# A nanobody against a DUF6922 protein, one side chain at a time

How do you grip a surface that mixes charged, polar and oily groups? That is the problem posed by this DUF6922 domain-containing protein from Bacteroidota. The site is mostly helical, with acidic side chains set among aromatic rings and basic groups, and a binder that strips water from these polar groups needs to offer them new partners.

The target sequence is MFWDQRYDDIDWTNGYRSIIARVIERGNQEDWEEMLHFYGRPKVVNALKNEIKYLPDYAIEDVCSYFNLRKEQLLCYNRKQLRKGHWI

The starting nanobody is QVQLQESGGGLVQPGGSLRLSCAASGSVSSKNTMGWYRQTPGNQRELVATITSSRFTDYADSLKGRFTISRENAENTVYLQMNSLKPEDTAIYYCKYFHKLRGTRLQYYWGQGTQVTVSS

Modelled complex:
């Protein structure tokens, strides 16, 4: 989907965190493959671990399964756990 | 529904080679990711390698150079060529298939596994 947009309308270099998060949340298989081709696995995994602050629970499960990651390695998951501890 | 059939496991001497195959059947999408994982008793399944329909590959760092993943898209089949096998490669090897639809959860299926035993 995002590959169908005009390139001059999208900042692929500086907006990569938002693009990665959107592909993970809403993209299909082709979008995931294009994301990996364009950014590479190291950049995508680093964004998941250290930079993306929010993903819905299903998207966390998806990336953990797809990239073979543990939930505890993800910034967004750790942020959710801190909020849960606040309620206990 | 996607079914996965692994084959090619068995007993092999250290230094030997095996080629594992995994054929996907049923409602297989034209775009998917398939891969291999392995498990020893008492441990979680660990990544060995994955390959997309566009042949983008990912390997566990410790296995690079000894194992090669490939696929035959027309037959929905992935292969794992395992060379220079060591006793620590002894495990059950599982095939995994994933497919992502827009706006839904990642769909994935596991195979039943095939035993690889590396022993003299």
């Amino acid at each position: 989907m995002f590959w169908d947009q005009r390139y001059d309308d999208i900042d692929w270099t500086n907006g990569y965190r938002s693009i990665i998060a959107r592909v993970i949340e809403r993209g299909n298989q082709e979008d995931w493959e294009e994301m990996l081709h364009f950014y590479g696995r190291p950049k995508v995994v680093n964004a998941l671990k250290n930079e993306i602050k929010y993903l819905p629970d299903y998207a966390i499960e998806d990336v953990c399964s797809y990239f073979n990651l543990r939930k505890e390695q993800l910034l967004c998951y750790n942020r959710k756990q801190l909020r849960k501890g606040h309620w206990i | 529904q996607v079914q996965l059939q692994e084959s090619g496991g068995g007993l092999v001497q250290p230094g030997g080679s095996l080629r594992l195959s995994c054929a996907a059947s049923g409602s297989v999408s034209s775009k998917n990711t398939m891969g291999w994982y392995r498990q020893t008793p008492g441990n979680q399944r660990e990544l060995v390698a994955t390959i997309t329909s566009s042949r983008f590959t990912d390997y566990a760092d410790s296995l690079k150079g000894r194992f090669t993943i490939s696929r035959e898209n027309a037959e929905n089949t992935v292969y794992l060529q395992m060379n220079s096998l060591k006793p620590e490669d002894t495990a059950i090897y599982y095939c995994k298939y994933f497919h992502k639809l827009r706006g839904t959860r990642l769909q994935y299926y596991w195979g039943q596994g095939t035993q690889v035993t590396v022993s003299s």

Every structure and outcome here is computed, and none has been confirmed by experiment. Residues are numbered sequentially along each chain, without an antibody numbering scheme. Each step makes one replacement in the best design so far, and only improvements are kept.

## The CDR2 contact and the CDR3 rim

Does F56Y give the target a stronger partner? Yes, a far stronger one is predicted. In the binder's CDR2 loop, Phe56 rests against the target's Leu36. Tyrosine keeps that contact, extends to His37, Gly40 and Arg41, and hydrogen-bonds to the Arg41 backbone. The binder's Ser54 also gains contacts with the target's Glu33 and His37. The added hydroxyl seems to anchor the ring, and Tyr56 is carried forward.

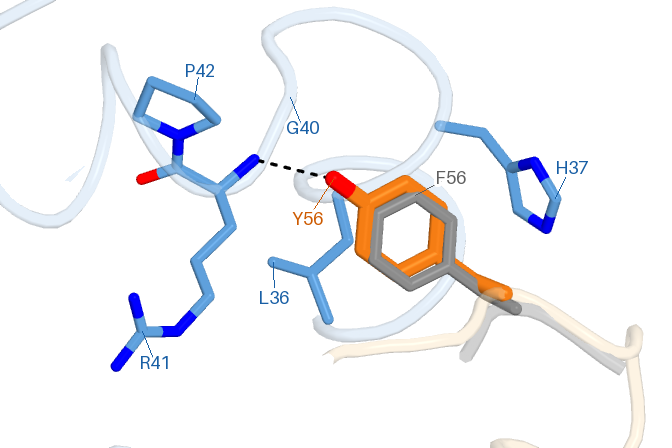
F56Y beside the target's Leu36, His37, Gly40 and Arg41, with the old side chain gray, the new one orange and target residues blue. Dashes in these pictures mark polar contacts in a single prediction; the text counts only contacts that most of the models share.

How does T104S affect the favourability of binding? The prediction is essentially unchanged. Threonine and serine both only graze the target's Asp62 from CDR3, so the lost methyl group probably had little to do.

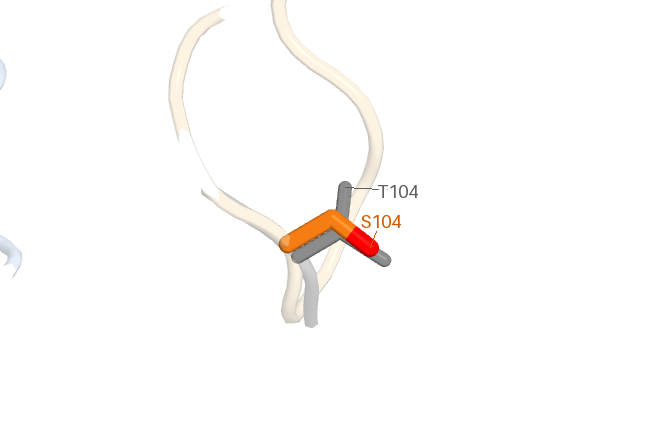
T104S, with no target residue near enough to be drawn.

Is Y56I likely to hurt the interaction? Yes, binding is predicted to weaken. Isoleucine lies against the target's Glu33, Leu36 and His37, but gives up Gly40, Arg41 and the backbone hydrogen bond. The binder's Ser54 also loses contacts with His37. A shorter, purely oily side chain apparently does only part of the job.

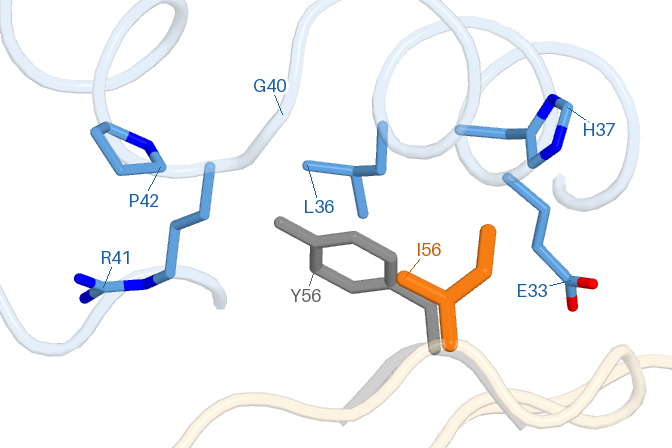
Y56I among the target's Glu33, Leu36, His37, Gly40 and Arg41.

Would Y56R make a stronger partner? No, a much weaker one is expected. Arginine hydrogen-bonds to the target's His37 but leaves Leu36, Gly40 and Arg41. The binder's Ser54 loses hydrogen bonds, and its framework Leu47 loses touch with the target's Asn68. Length alone seems no substitute for tyrosine's fit.

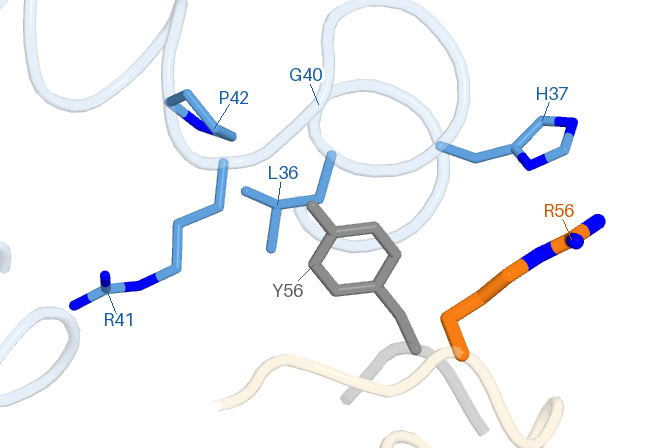
Y56R near the target's Leu36, His37 and Arg41.

What does Y56P do to binding? Predicted favourability falls sharply. Proline holds no lasting contact with the target, and the binder's Ser54 and Leu47 lose contacts too. Its small ring probably cannot span the gap, and may also constrain the loop.

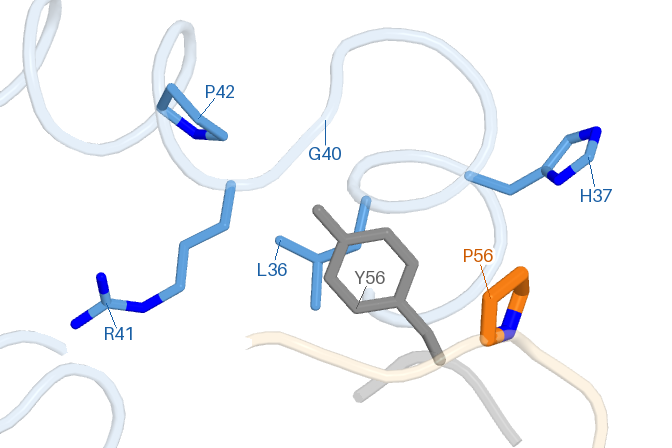
Y56P opposite the target's Leu36, His37, Gly40 and Arg41.

## Around the target's Tyr66 and Gln29

Should F98Q harm the interaction? No, predicted binding stays about level. In CDR3, Phe98 sits against the target's Ser65 and Tyr66, while glutamine keeps only Tyr66. An aromatic ring appears to be optional here.

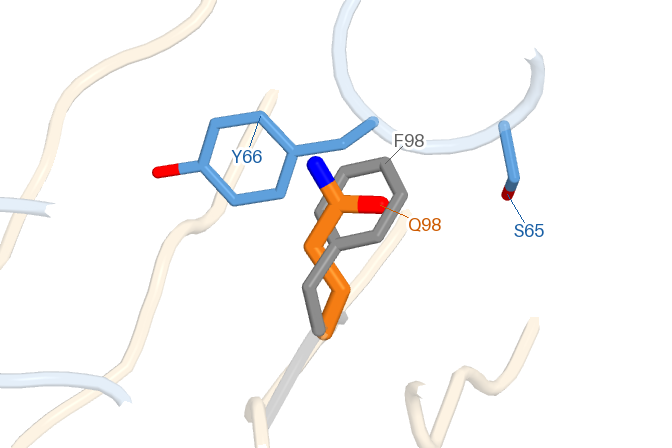
F98Q next to the target's Ser65 and Tyr66.

Does K31Y offer the target a stronger partner? No, the modelled binding is weaker. In CDR1, Lys31 leans on the target's Gln29, and tyrosine adds Glu30. Over in CDR2, Ser53 gains a backbone hydrogen bond to the target's Glu33, while Ser54 stops packing against His37. The bulky ring may shift the neighbouring loop, though the contacts give no clear cause.

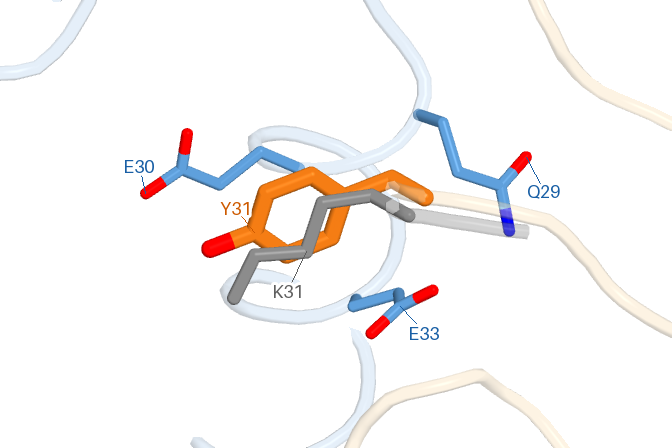
K31Y with the target's Gln29, Glu30 and Glu33.

How does binding respond to L106I? Its computed favourability hardly moves. Both side chains nestle against the target's Asp62 and Tyr66, and the CDR3 backbone keeps its hydrogen bond to Asp62. Isoleucine also reaches Trp32, and the binder's Arg102 bonds to the target's Arg26 backbone, without evident benefit. Either hydrophobic shape seems to fit.

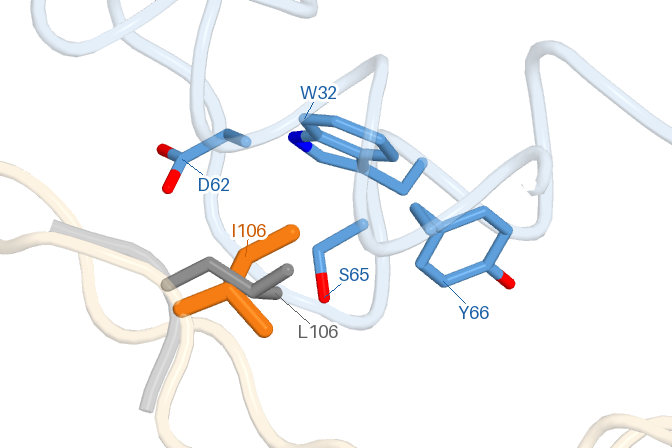
L106I beside the target's Trp32, Asp62, Ser65 and Tyr66.

Is L101I likely to do damage? No, the predicted interaction is much the same. This CDR3 leucine only brushes the target's Gly27 and Asn28, and isoleucine brushes just Gly27. The binder's Arg105 loses contact with the target's Tyr58, at no apparent cost.

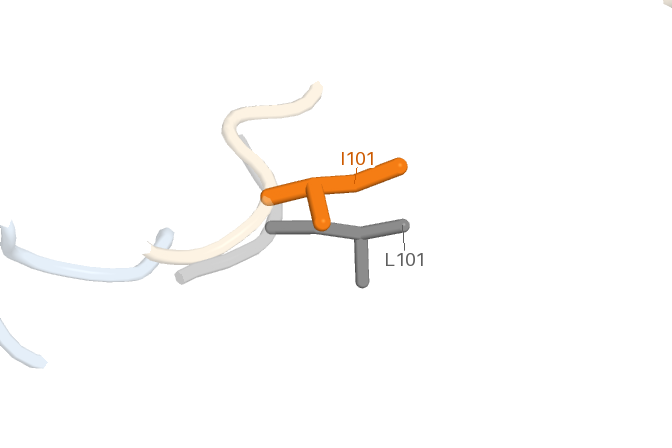
L101I, shown without target residues because none lies close enough.

## The target's His37 and the neighbouring CDR1 contact

Can Y56E make the nanobody a stronger partner? No, it is predicted to be far weaker. Glutamate hydrogen-bonds to the target's His37 but abandons Leu36, Gly40 and Arg41. The binder's Ser54 loses contacts with His37, and its Lys100 trades a hydrogen bond to the target's Gln29 for one to Gly27. Since both charges fare badly at position 56, the lost fit is the likelier cause.

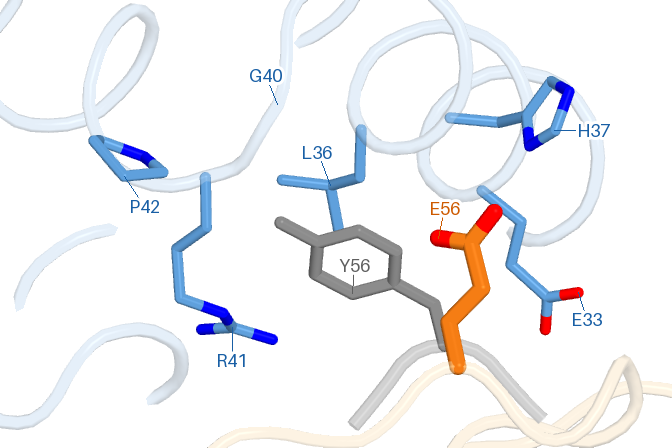
Y56E near the target's Leu36, His37, Gly40 and Arg41.

What happens to favourability with Y56H? It drops steeply in the prediction. Histidine touches only the target's His37, and the binder's Ser54 loses hydrogen bonds. In the framework, Arg45 gains a backbone bond to the target's Asn68 as Leu47 loses contact with it. Though aromatic and polar, histidine is probably too short to stand in for tyrosine.

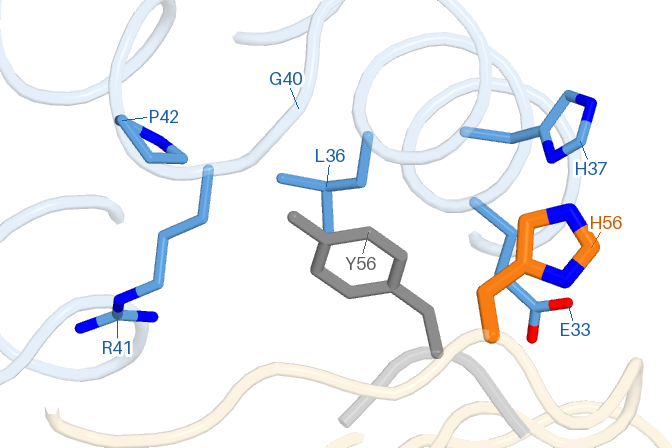
Y56H with the target's Leu36, His37, Gly40 and Arg41.

Will K31D hurt the interaction? No, binding is expected to stay about the same. Aspartate rests on the target's Gln29 just as lysine does. Tolerance of this charge reversal suggests that tyrosine's earlier trouble came from its size or shape.

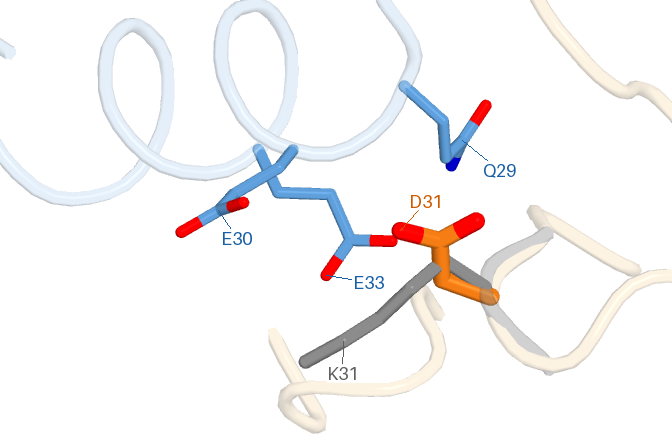
K31D beside the target's Gln29, Glu30 and Glu33.

## CDR3, from the target's Ser65 to its Asn28

Does K96M yield a stronger partner? No, a far weaker one is predicted. At the base of CDR3, Lys96 hydrogen-bonds to the target's Ser65. Methionine has similar length but lacks the charged amino group. The modelled complex has no reliable arrangement, so the loss cannot be traced to particular contacts.

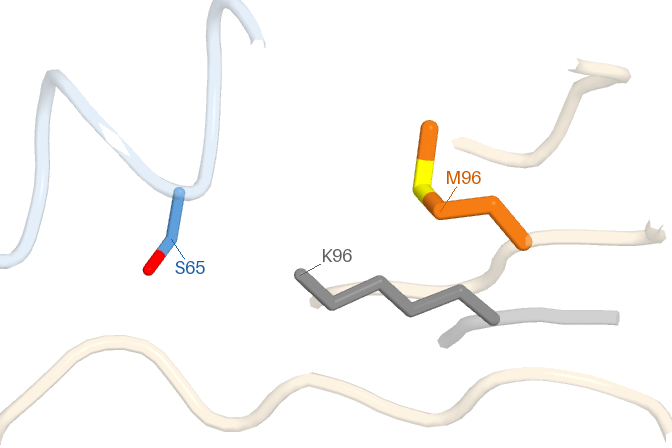
K96M near the target's Ser65.

How is binding affected by R102S? Predicted favourability is about unchanged. The binder's Arg102 lies against the target's Asn28 and forms a salt bridge with Asp31, whereas serine merely skims Arg26, Gly27 and Asn28. Salt bridges exposed to water often contribute little, which may be the case here.

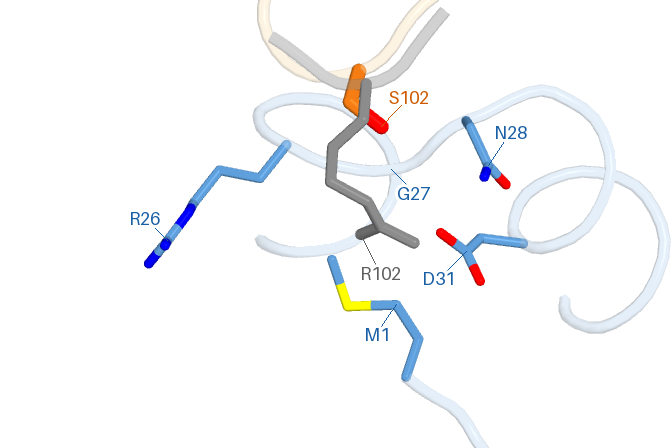
R102S with the target's Arg26, Gly27, Asn28 and Asp31.

Is Y108Q likely to hurt? No, it is predicted to help. Near the end of CDR3, Tyr108 presses against the target's Ser65, and glutamine hydrogen-bonds to it instead. An amide plausibly suits this small polar residue better than a large ring does. The binder's Lys96 loses its own bond to Ser65, so that bond alone may not explain the K96M result. Gln108 joins Tyr56 in the best design so far.

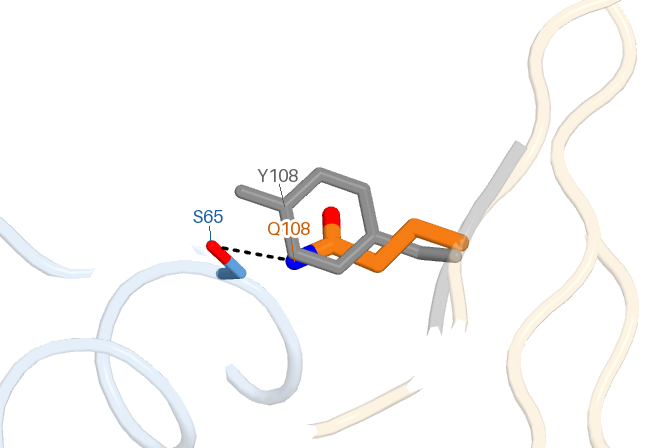
Y108Q next to the target's Ser65.

Does K100H give the target a stronger partner? No, computed binding is much weaker. The binder's Lys100 lies along the target's Asn28, Gln29 and Trp32 and forms a salt bridge with Asp62. Histidine keeps the packing and the backbone bonds to Gln29, and adds contact with Tyr66 and a hydrogen bond to Trp32, but loses the bridge. Hydrogen bonds also shift in CDR2. The long reach and positive charge of lysine seem to matter most.

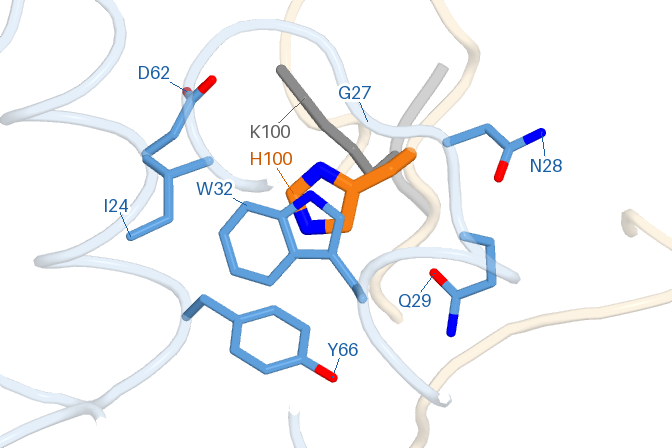
K100H among the target's Asn28, Gln29, Trp32, Asp62 and Tyr66.

## Polar contacts at the target's Glu33 and Ser65

What does S54E do to favourability? The prediction falls a long way. The binder's Ser54 hydrogen-bonds to the target's Glu33 and His37 through both side chain and backbone. Glutamate keeps only the backbone bond to Glu33 and puts a negative charge beside that acid, while the binder's Tyr56 slips off the target's Gly40. Repulsion and lost bonds probably both contribute.

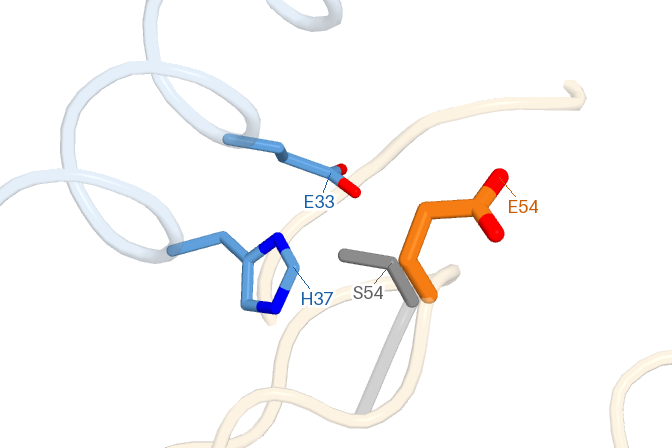
S54E beside the target's Glu33 and His37.

Is Q108L likely to harm the interaction? Yes, weaker binding is predicted. Leucine cannot make glutamine's hydrogen bond and scarcely reaches the target's Ser65. Other contacts reshuffle: the binder's Lys96 bonds to the Ser65 backbone, for example, while its Tyr56 stops packing against the target's Arg41. With both tyrosine and leucine trailing glutamine, the direct hydrogen bond looks valuable.

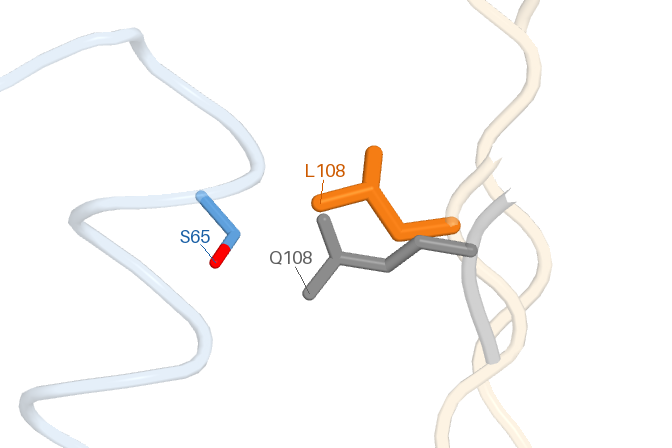
Q108L near the target's Ser65.

## What this target wants from a binder

The best design overall is F56Y/Y108Q, predicted to bind far better than the start, with a confidently modelled interface.

Its sequence is QVQLQESGGGLVQPGGSLRLSCAASGSVSSKNTMGWYRQTPGNQRELVATITSSRYTDYADSLKGRFTISRENAENTVYLQMNSLKPEDTAIYYCKYFHKLRGTRLQQYWGQGTQVTVSS

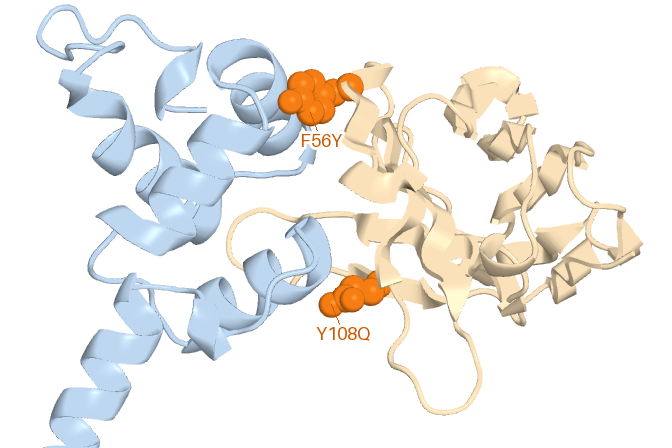
The final complex, with the target pale blue, the binder pale orange and the side chains changed from the start as orange spheres.

In CDR2, the predictions favor tyrosine at 56, spanning the target's Leu36 to Arg41 and bonding to its backbone, alongside a small hydrogen-bonding serine at 54 for the target's Glu33 and His37. In CDR3, they favor lysine at 100 to pair with the target's Asp62, glutamine at 108 to bond with its Ser65, and lysine at 96 for reasons that remain unclear.

The binder's positions 98, 101, 102, 104 and 106 each tolerate the replacement tried, and 31 accepts either charge. The predictions argue against a bulky ring at 31, an acid at 54, leucine at 108, removing either CDR3 lysine, and every tested alternative to Tyr56. Extra contacts are no guarantee of improvement: both modelled gains come with a new hydrogen bond from the replaced side chain to the target.